Q: The binder covers a mostly helical surface of a type II toxin-antitoxin system RelE/ParE family toxin from Alphaproteobacteria, along with part of a strand. It is a 76-residue minibinder.

The target sequence is MSRELVFTPAALADLEETFWFVAADNPRRARSYVAEIEQACRNLCETPLMGRGRPDLRPNLFIFPLWRRVLIAYELPDNRVDILRVFSGGQDYEAIMSGE

The starting binder is IKEELRAFANRNLRKAKKYFKKLGVSKKRIKRLLKSIDKKATKLIDAVKSDSPEVGLAVRSKIYDIIADAQEEVRQ

The two are predicted to dock like this:
């Protein structure tokens, strides 16, 4: 029932960028911020349809908003949750996901 | 997986060095901090026995903890 969690290289890079962006001002918050994003991704393994399908942007794409500024872009192949990107603000995610 | 984790650790050590430099931390202290971070990260990476993506993510998360702890130590 529970899906395996996989991060693409792009999603891992997004997490690194997010960590260091927040850490510039607040290292404690940077760690908790990334940890909460990771936990939200794990929660998608238990409840994969919490996000909204966005087939208008990309076939099989789901978007889960976390807080006001974080968007988790993912797909649900086989028995996995594939985290494609983690957008943490300032990005035109609709253009990015639709342009593939 | 160990190769990817080693690369991850190396990238973030370089970023940590830049961070400590921006704060004006002495070269001697930066060297000690980076050595400590690297030692702890290497121990975690060497202990990896699984190729599962979830183990890889957990190790990355623990390395972030190590780095954040060092950053907080410097800010105190």
């Amino acid at each position: 029932m529970s899906r395996e969690l996989v991060f693409t290289p792009a999603a891992l890079a997004d997490l690194e960028e997010t960590f260091w962006f927040v850490a510039a001002d607040n290292p404690r918050r940077a760690r908790s911020y990334v940890a909460e994003i990771e936990q939200a991704c794990r929660n998608l393994c238990e409840t994969p349809l919490m996000g909204r399908g966005r087939p208008d942007l990309r076939p099989n794409l789901f978007i889960f908003p976390l807080w006001r500024r974080v968007l988790i872009a993912y797909e649900l192949p086989d028995n996995r949750v594939d985290i494609l990107r983690v957008f943490s603000g300032g990005q035109d995610y609709e253009a990015i996901m639709s342009g593939e | 997986i160990k190769e990817e984790l080693r690369a991850f650790a190396n990238r973030n050590l370089r970023k940590a060095k830049k961070y400590f430099k921006k704060l004006g931390v002495s070269k001697k202290r930066i060297k000690r901090l980076l050595k400590s971070i690297d030692k702890k990260a290497t121990k975690l990476i060497d202990a990896v026995k699984s190729d599962s993506p979830e183990v890889g993510l957990a190790v990355r998360s623990k390395i972030y903890d190590i780095i954040a702890d060092a950053q907080e130590e410097v800010r105190q």

How do they meet?

A: Binder helix 3 runs from the target's V6 and F7, across F19 and W20, to P27 and R28, passing the charged E38 and R31. Binder helix 1 meets target E16 and W20. These structures are computed rather than measured, as is every verdict on whether a change helps, harms or leaves binding alone. Each variant is compared with the template, the best design so far.

Q: What does Y64->F + Q71->L do in helix 3?

A: It ranks better and becomes the template. F64 gives up the tyrosine's hydrogen bond to the backbone of target E16 but still lies against target F19 and V34. Where Q71 touches only target P27, L71 also reaches F19 and W20. More nonpolar contact with these rings plausibly helps, though neither change is tested alone.

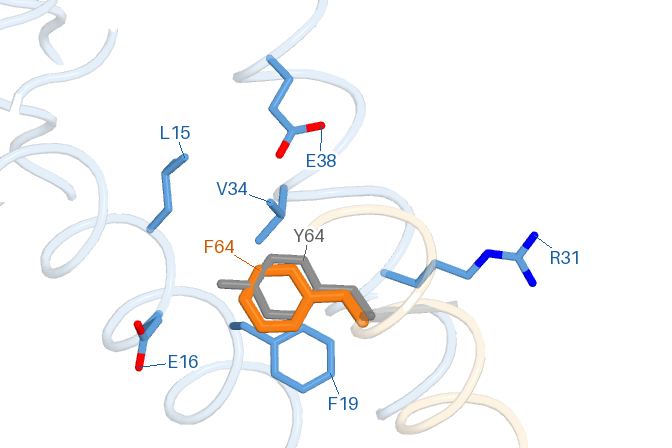
Y64->F is shown with the old side chain gray, the new one orange, and target residues, including E16, F19 and V34, blue. Here and below, any dashes link polar atoms that lie close in one sampled model; only those that persist from model to model count as bonds in the text.

Q: What about K15->H + A16->L + R75->F?

A: Predicted binding is reduced. In helix 1, H15 loses the lysine's salt bridge to target E16, although L16 makes fuller contact with target W20. At the end of helix 3, F75 stays against target P27 but cannot replace the arginine's hydrogen bond to the backbone of target D25. The polar losses may outweigh the added packing.

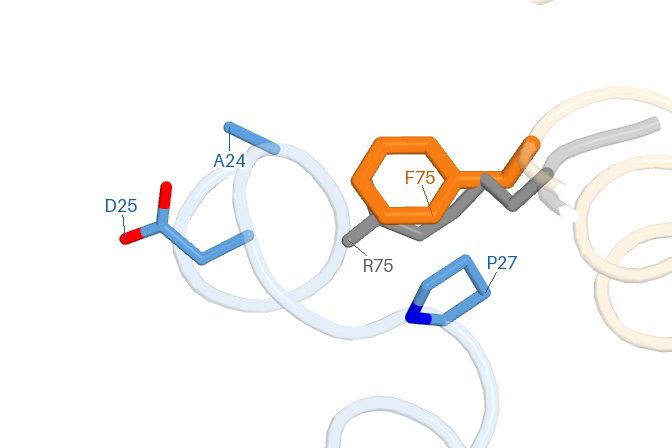
R75->F appears beside target A24, D25 and P27.

Q: And R11->Y + A68->F?

A: This variant ranks far worse. In the template, R11 pairs with target E16 and A68 sits against target F19. Tyrosine removes a charge and phenylalanine may be too bulky, but the variant cannot be placed reliably on the target, so both explanations are conjecture.

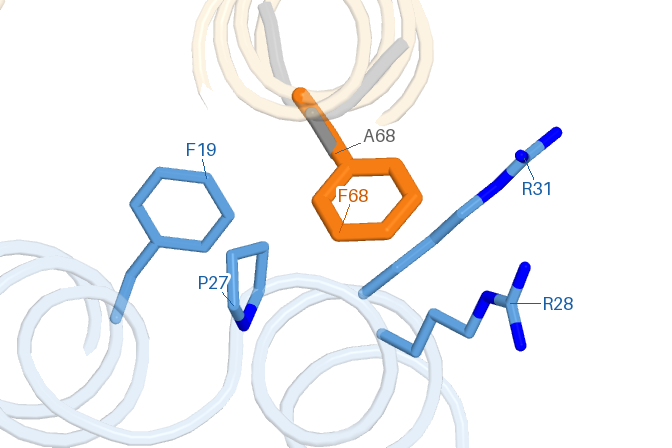
A68->F is drawn with target F19, P27, R28 and R31.

Q: How does A7->K + D69->N fare?

A: Predicted binding is essentially unchanged, and the template stays. Neither position, in helices 1 and 3 respectively, holds a steady contact with the target before or after.

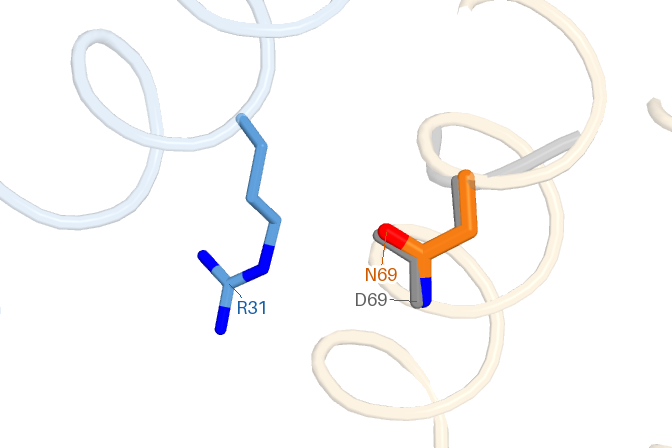
D69->N is shown with target R31.

Q: What happens with Y19->I + D65->R?

A: The modelled interface deteriorates. In helix 1, I19 still touches target W20 but lacks the tyrosine's hydrogen bond to the backbone of target A23. In helix 3, R65 replaces a salt bridge to target R31 with a positive charge close to that arginine. Repulsion is a likely contributor.

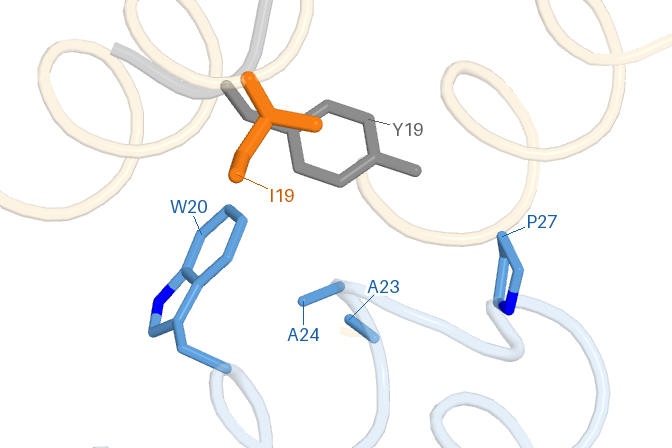
Y19->I appears with target W20, A23, A24 and P27.

Q: What about L23->Q + D65->S + E73->A?

A: It is predicted to bind better, and all three changes enter the template. S65 exchanges the salt bridge to target R31 for a hydrogen bond, while positions 23 and 73 have no lasting target contact in either form. Binder E72 gains contact with target R28, but helix 1 loses contacts through K15 and Y19. These shifts do not clearly explain the gain.

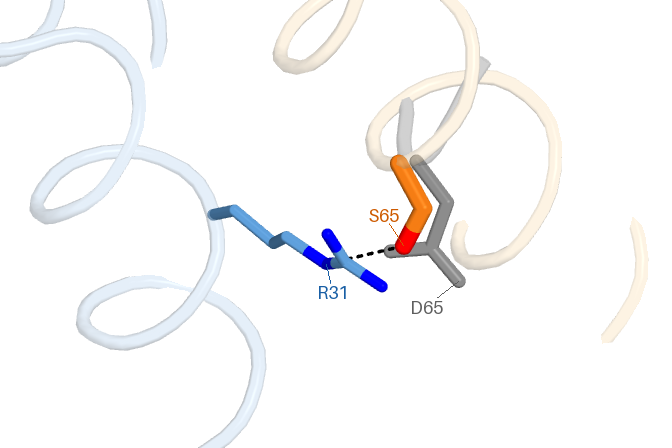
D65->S is drawn beside target R31.

Q: How does S65->D + L71->Q, restoring two starting residues, compare?

A: It scores below the template. D65 recovers its salt bridge to target R31, while Q71 keeps target P27 but loses W20. Removing leucine from that ring may cost more than the salt bridge returns, although the two effects cannot be separated.

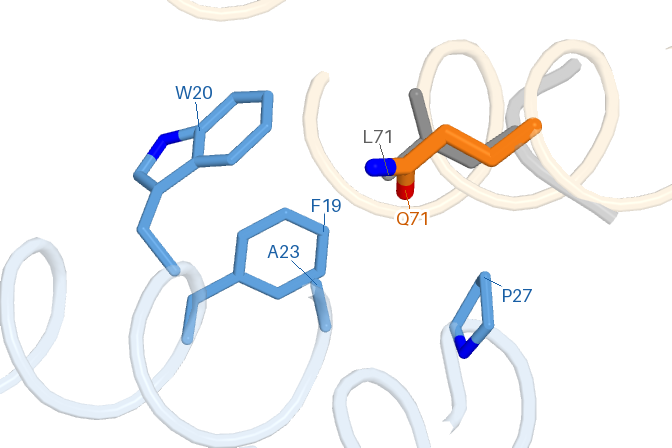
L71->Q is shown with target F19, W20, A23 and P27.

Q: And A47->K + I67->M + L71->M?

A: That ranks worse. M67 keeps target W20 but loses the isoleucine's contact with F19, whereas M71 adds target F19 and A23 to those the leucine touches. Position 47, in helix 2, remains off the interface. Flexible methionines may fit this aromatic patch less snugly than branched side chains.

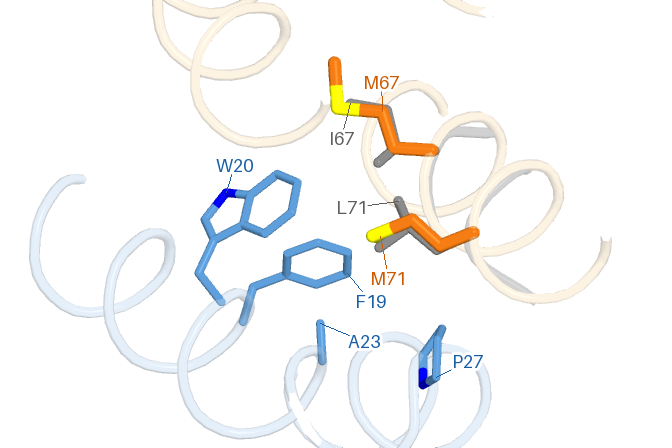
L71->M + I67->M appears with target F19, W20, A23 and P27.

Q: What does A9->G + A47->K + D69->N do?

A: It ranks about level with the template and is not kept. Positions 9 and 47 make no steady target contact. In this template D69 forms a salt bridge to target R31, which N69 loses, while binder K15 regains one to target E16. Either the lost pair matters little or the exchange balances out.

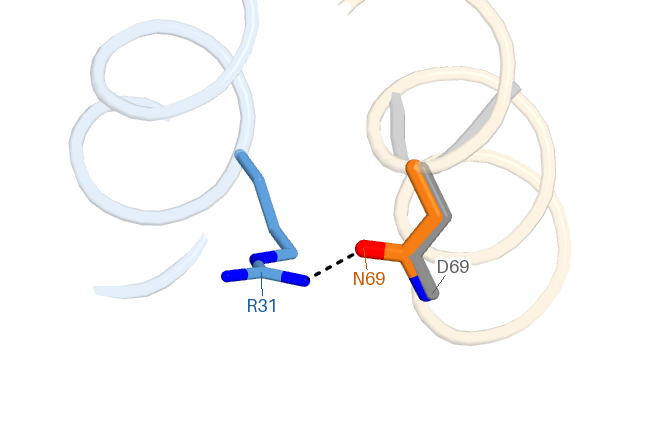
D69->N is drawn alongside target R31.

Q: What comes of Y19->V + R60->F + F64->S?

A: The variant is predicted to bind worse. V19 settles against target W20, which the tyrosine only grazes, and F60 spreads beyond target L12 to L15, E16, F19 and V34. However, S64 loses target E16 and V34, and binder L71 loses target W20. A new ring at position 60 apparently does not make up for those losses.

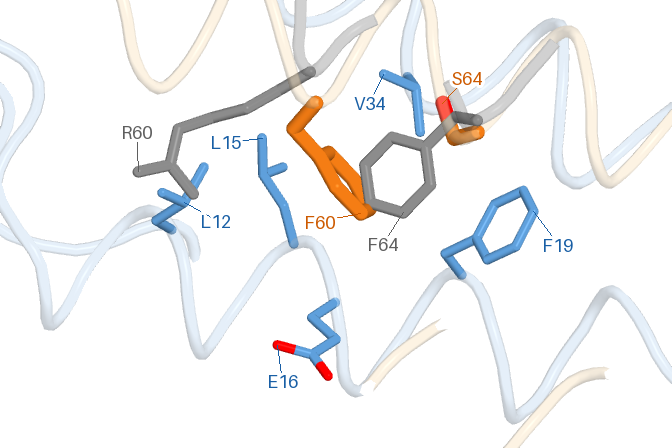
R60->F + F64->S is shown with target L12, L15, E16, F19 and V34.

Q: How about K15->F + A68->K?

A: Predicted binding is reduced. F15 rests on target W20 as the lysine does. K68 loses the alanine's contact with target F19 and lies along P27, R28 and R31. A long, positive side chain probably suits a site beside two arginines poorly, though F15 may share the blame.

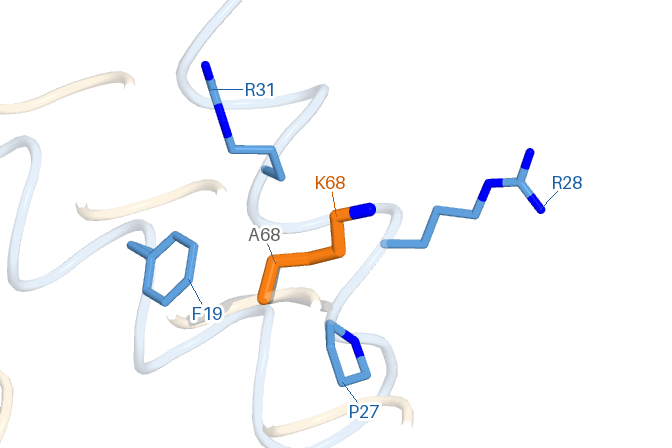
A68->K appears with target F19, P27, R28 and R31.

Q: And R11->V + R60->G + S61->M?

A: It scores below the template. V11 cannot keep the salt bridge to target E16, and G60 gives up target L12. M61 trades the serine's hydrogen bond to target E38 for packing against V34 and E38, while binder F64 loses target V34. Any of these could matter, and glycine may also destabilize helix 3.

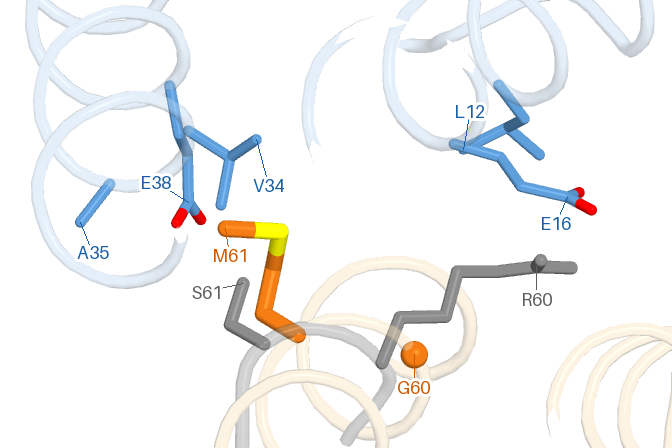
S61->M + R60->G is drawn with target L12, E16, V34, A35 and E38.

Q: What is the effect of R14->K + K40->L?

A: Predicted binding is about the same, so the template stands. These positions, in helices 1 and 2, do not engage the target with either side chain.

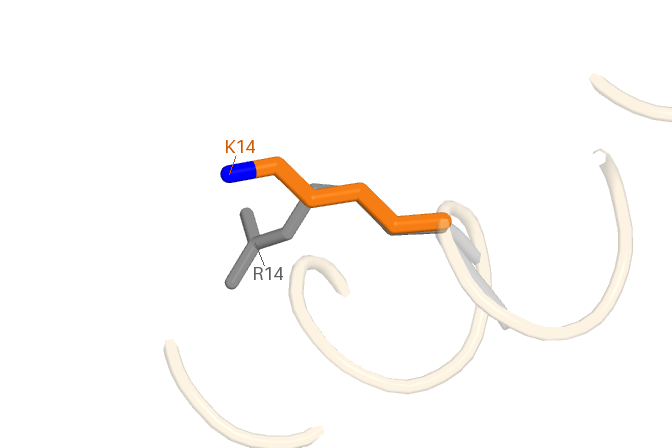
R14->K is shown with no target residue near enough to draw.

Q: How does L57->R + L71->F fare?

A: The modelled interface deteriorates sharply. L57 lies against target F7 and E38. R57 keeps F7 and hydrogen-bonds to the backbone of target L5, but brings its charge close to target R42, and binder P53 loses target V6. F71 retains the leucine's partners and adds target A23. Repulsion at position 57 is a plausible cause, though the larger ring at 71 may contribute.

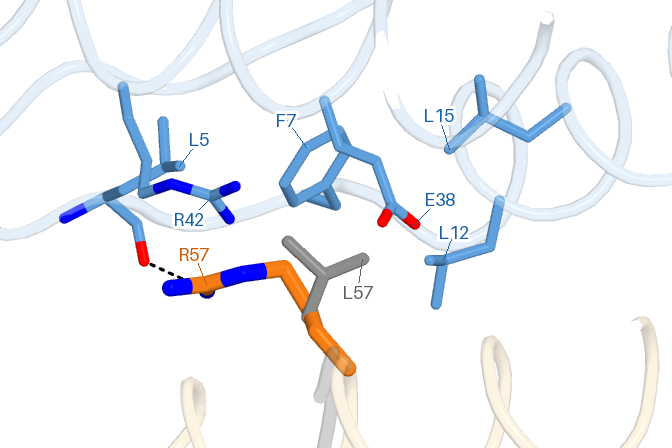
L57->R appears with target residues including L5, F7, E38 and R42.

Q: What about A41->Q + A58->E?

A: It scores above the template and replaces it. Neither position, in helices 2 and 3 respectively, touches the target steadily before or after. Elsewhere, binder R11 and N12 gain packing against target E16 and W20 respectively, while binder L57 loses target E38. The benefit may be indirect, and the contacts leave its cause open.

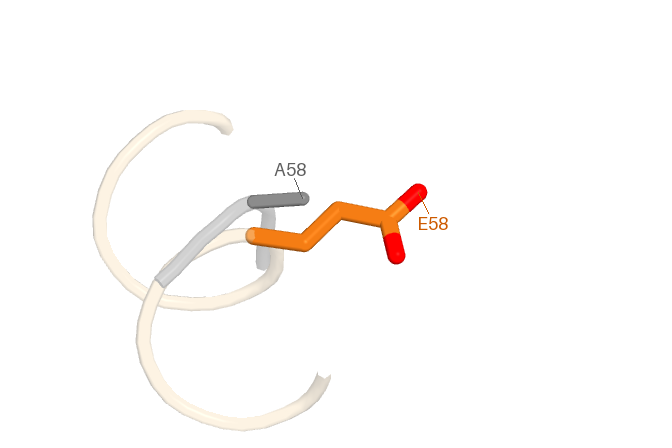
A58->E is shown with no target residue close enough to include.

Q: And E72->Q + R75->K?

A: The ranking hardly moves, and the changes are not kept. Near the end of helix 3, Q72 still lies against target R28, while K75 preserves both the hydrogen bond to the backbone of target D25 and the contact with P27. Similar side chains seem able to do the same jobs here.

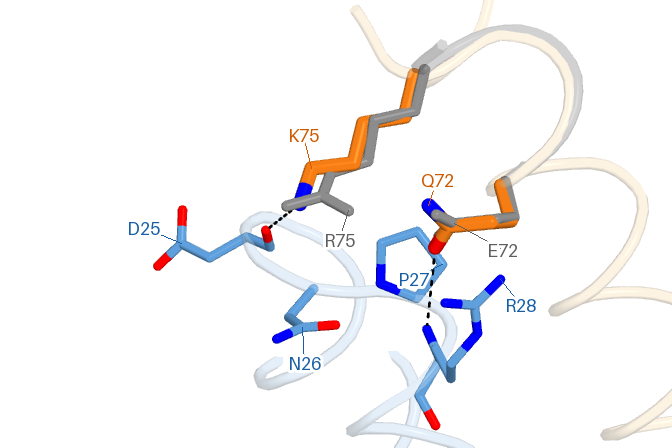
R75->K + E72->Q is drawn with target D25, N26, P27 and R28.

Q: What does L57->F + F64->H do?

A: It is predicted to bind far worse. F57 keeps target F7 and adds E38, but H64 holds only target F19, losing E16 and V34. Serine at 64 loses the same partners, which suggests that this site prefers a larger, more hydrophobic side chain. Extra bulk at 57 could also play a part.

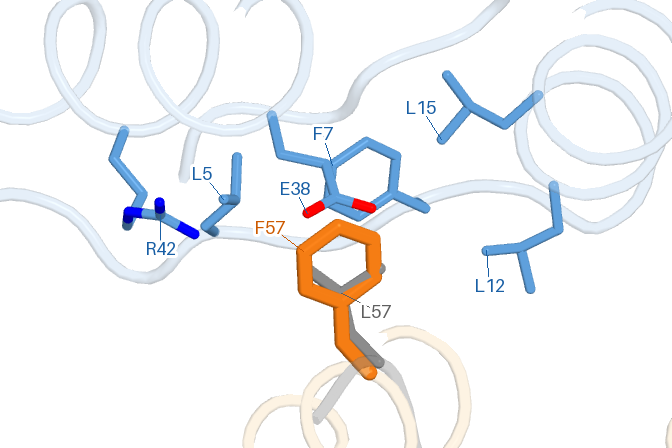
L57->F is shown with target residues including L5, F7, E38 and R42.

Q: How does K15->R + L71->Q compare?

A: It ranks worse. R15 stays on target W20 and adds a salt bridge to target E17, while Q71 again keeps target P27 and loses W20. Both variants that restore this glutamine fall behind, which points toward leucine at 71 without isolating it.

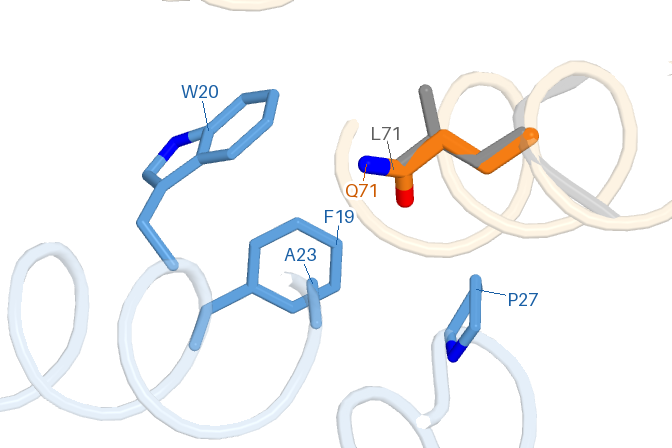
L71->Q appears beside target F19, W20, A23 and P27.

Q: Which design ranks best overall?

A: The one carrying L23->Q + A41->Q + A58->E + Y64->F + D65->S + Q71->L + E73->A. It ranks far better than the start, and its interface is predicted with confidence.

Its sequence is IKEELRAFANRNLRKAKKYFKKQGVSKKRIKRLLKSIDKKQTKLIDAVKSDSPEVGLEVRSKIFSIIADALEAVRQ

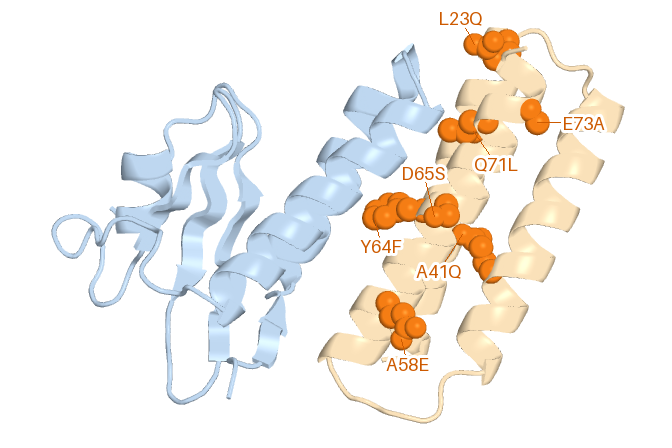
The whole final complex shows the target in pale blue and the binder in pale orange, with side chains that differ from the start as orange spheres.

Q: What does this target want from a binder?

A: The predictions favor a nonpolar face on helix 3, with phenylalanine at 64 against target F19 and V34, and branched I67 and L71 over target F19, W20 and P27. Alongside, they favor a small alanine at 68 and leucine at 57 against target F7.

Around that core, they favor keeping polar partners: binder R11 for target E16, S61 for target E38, and arginine or lysine at 75 for the backbone of target D25. A salt bridge to target R31 appears dispensable.

The predictions argue against positive charges at binder positions 57, 65 and 68, which lie near target arginines, and against bulk at 68, serine or histidine at 64, and glutamine at 71. Because every variant combines changes, each of these preferences remains an inference.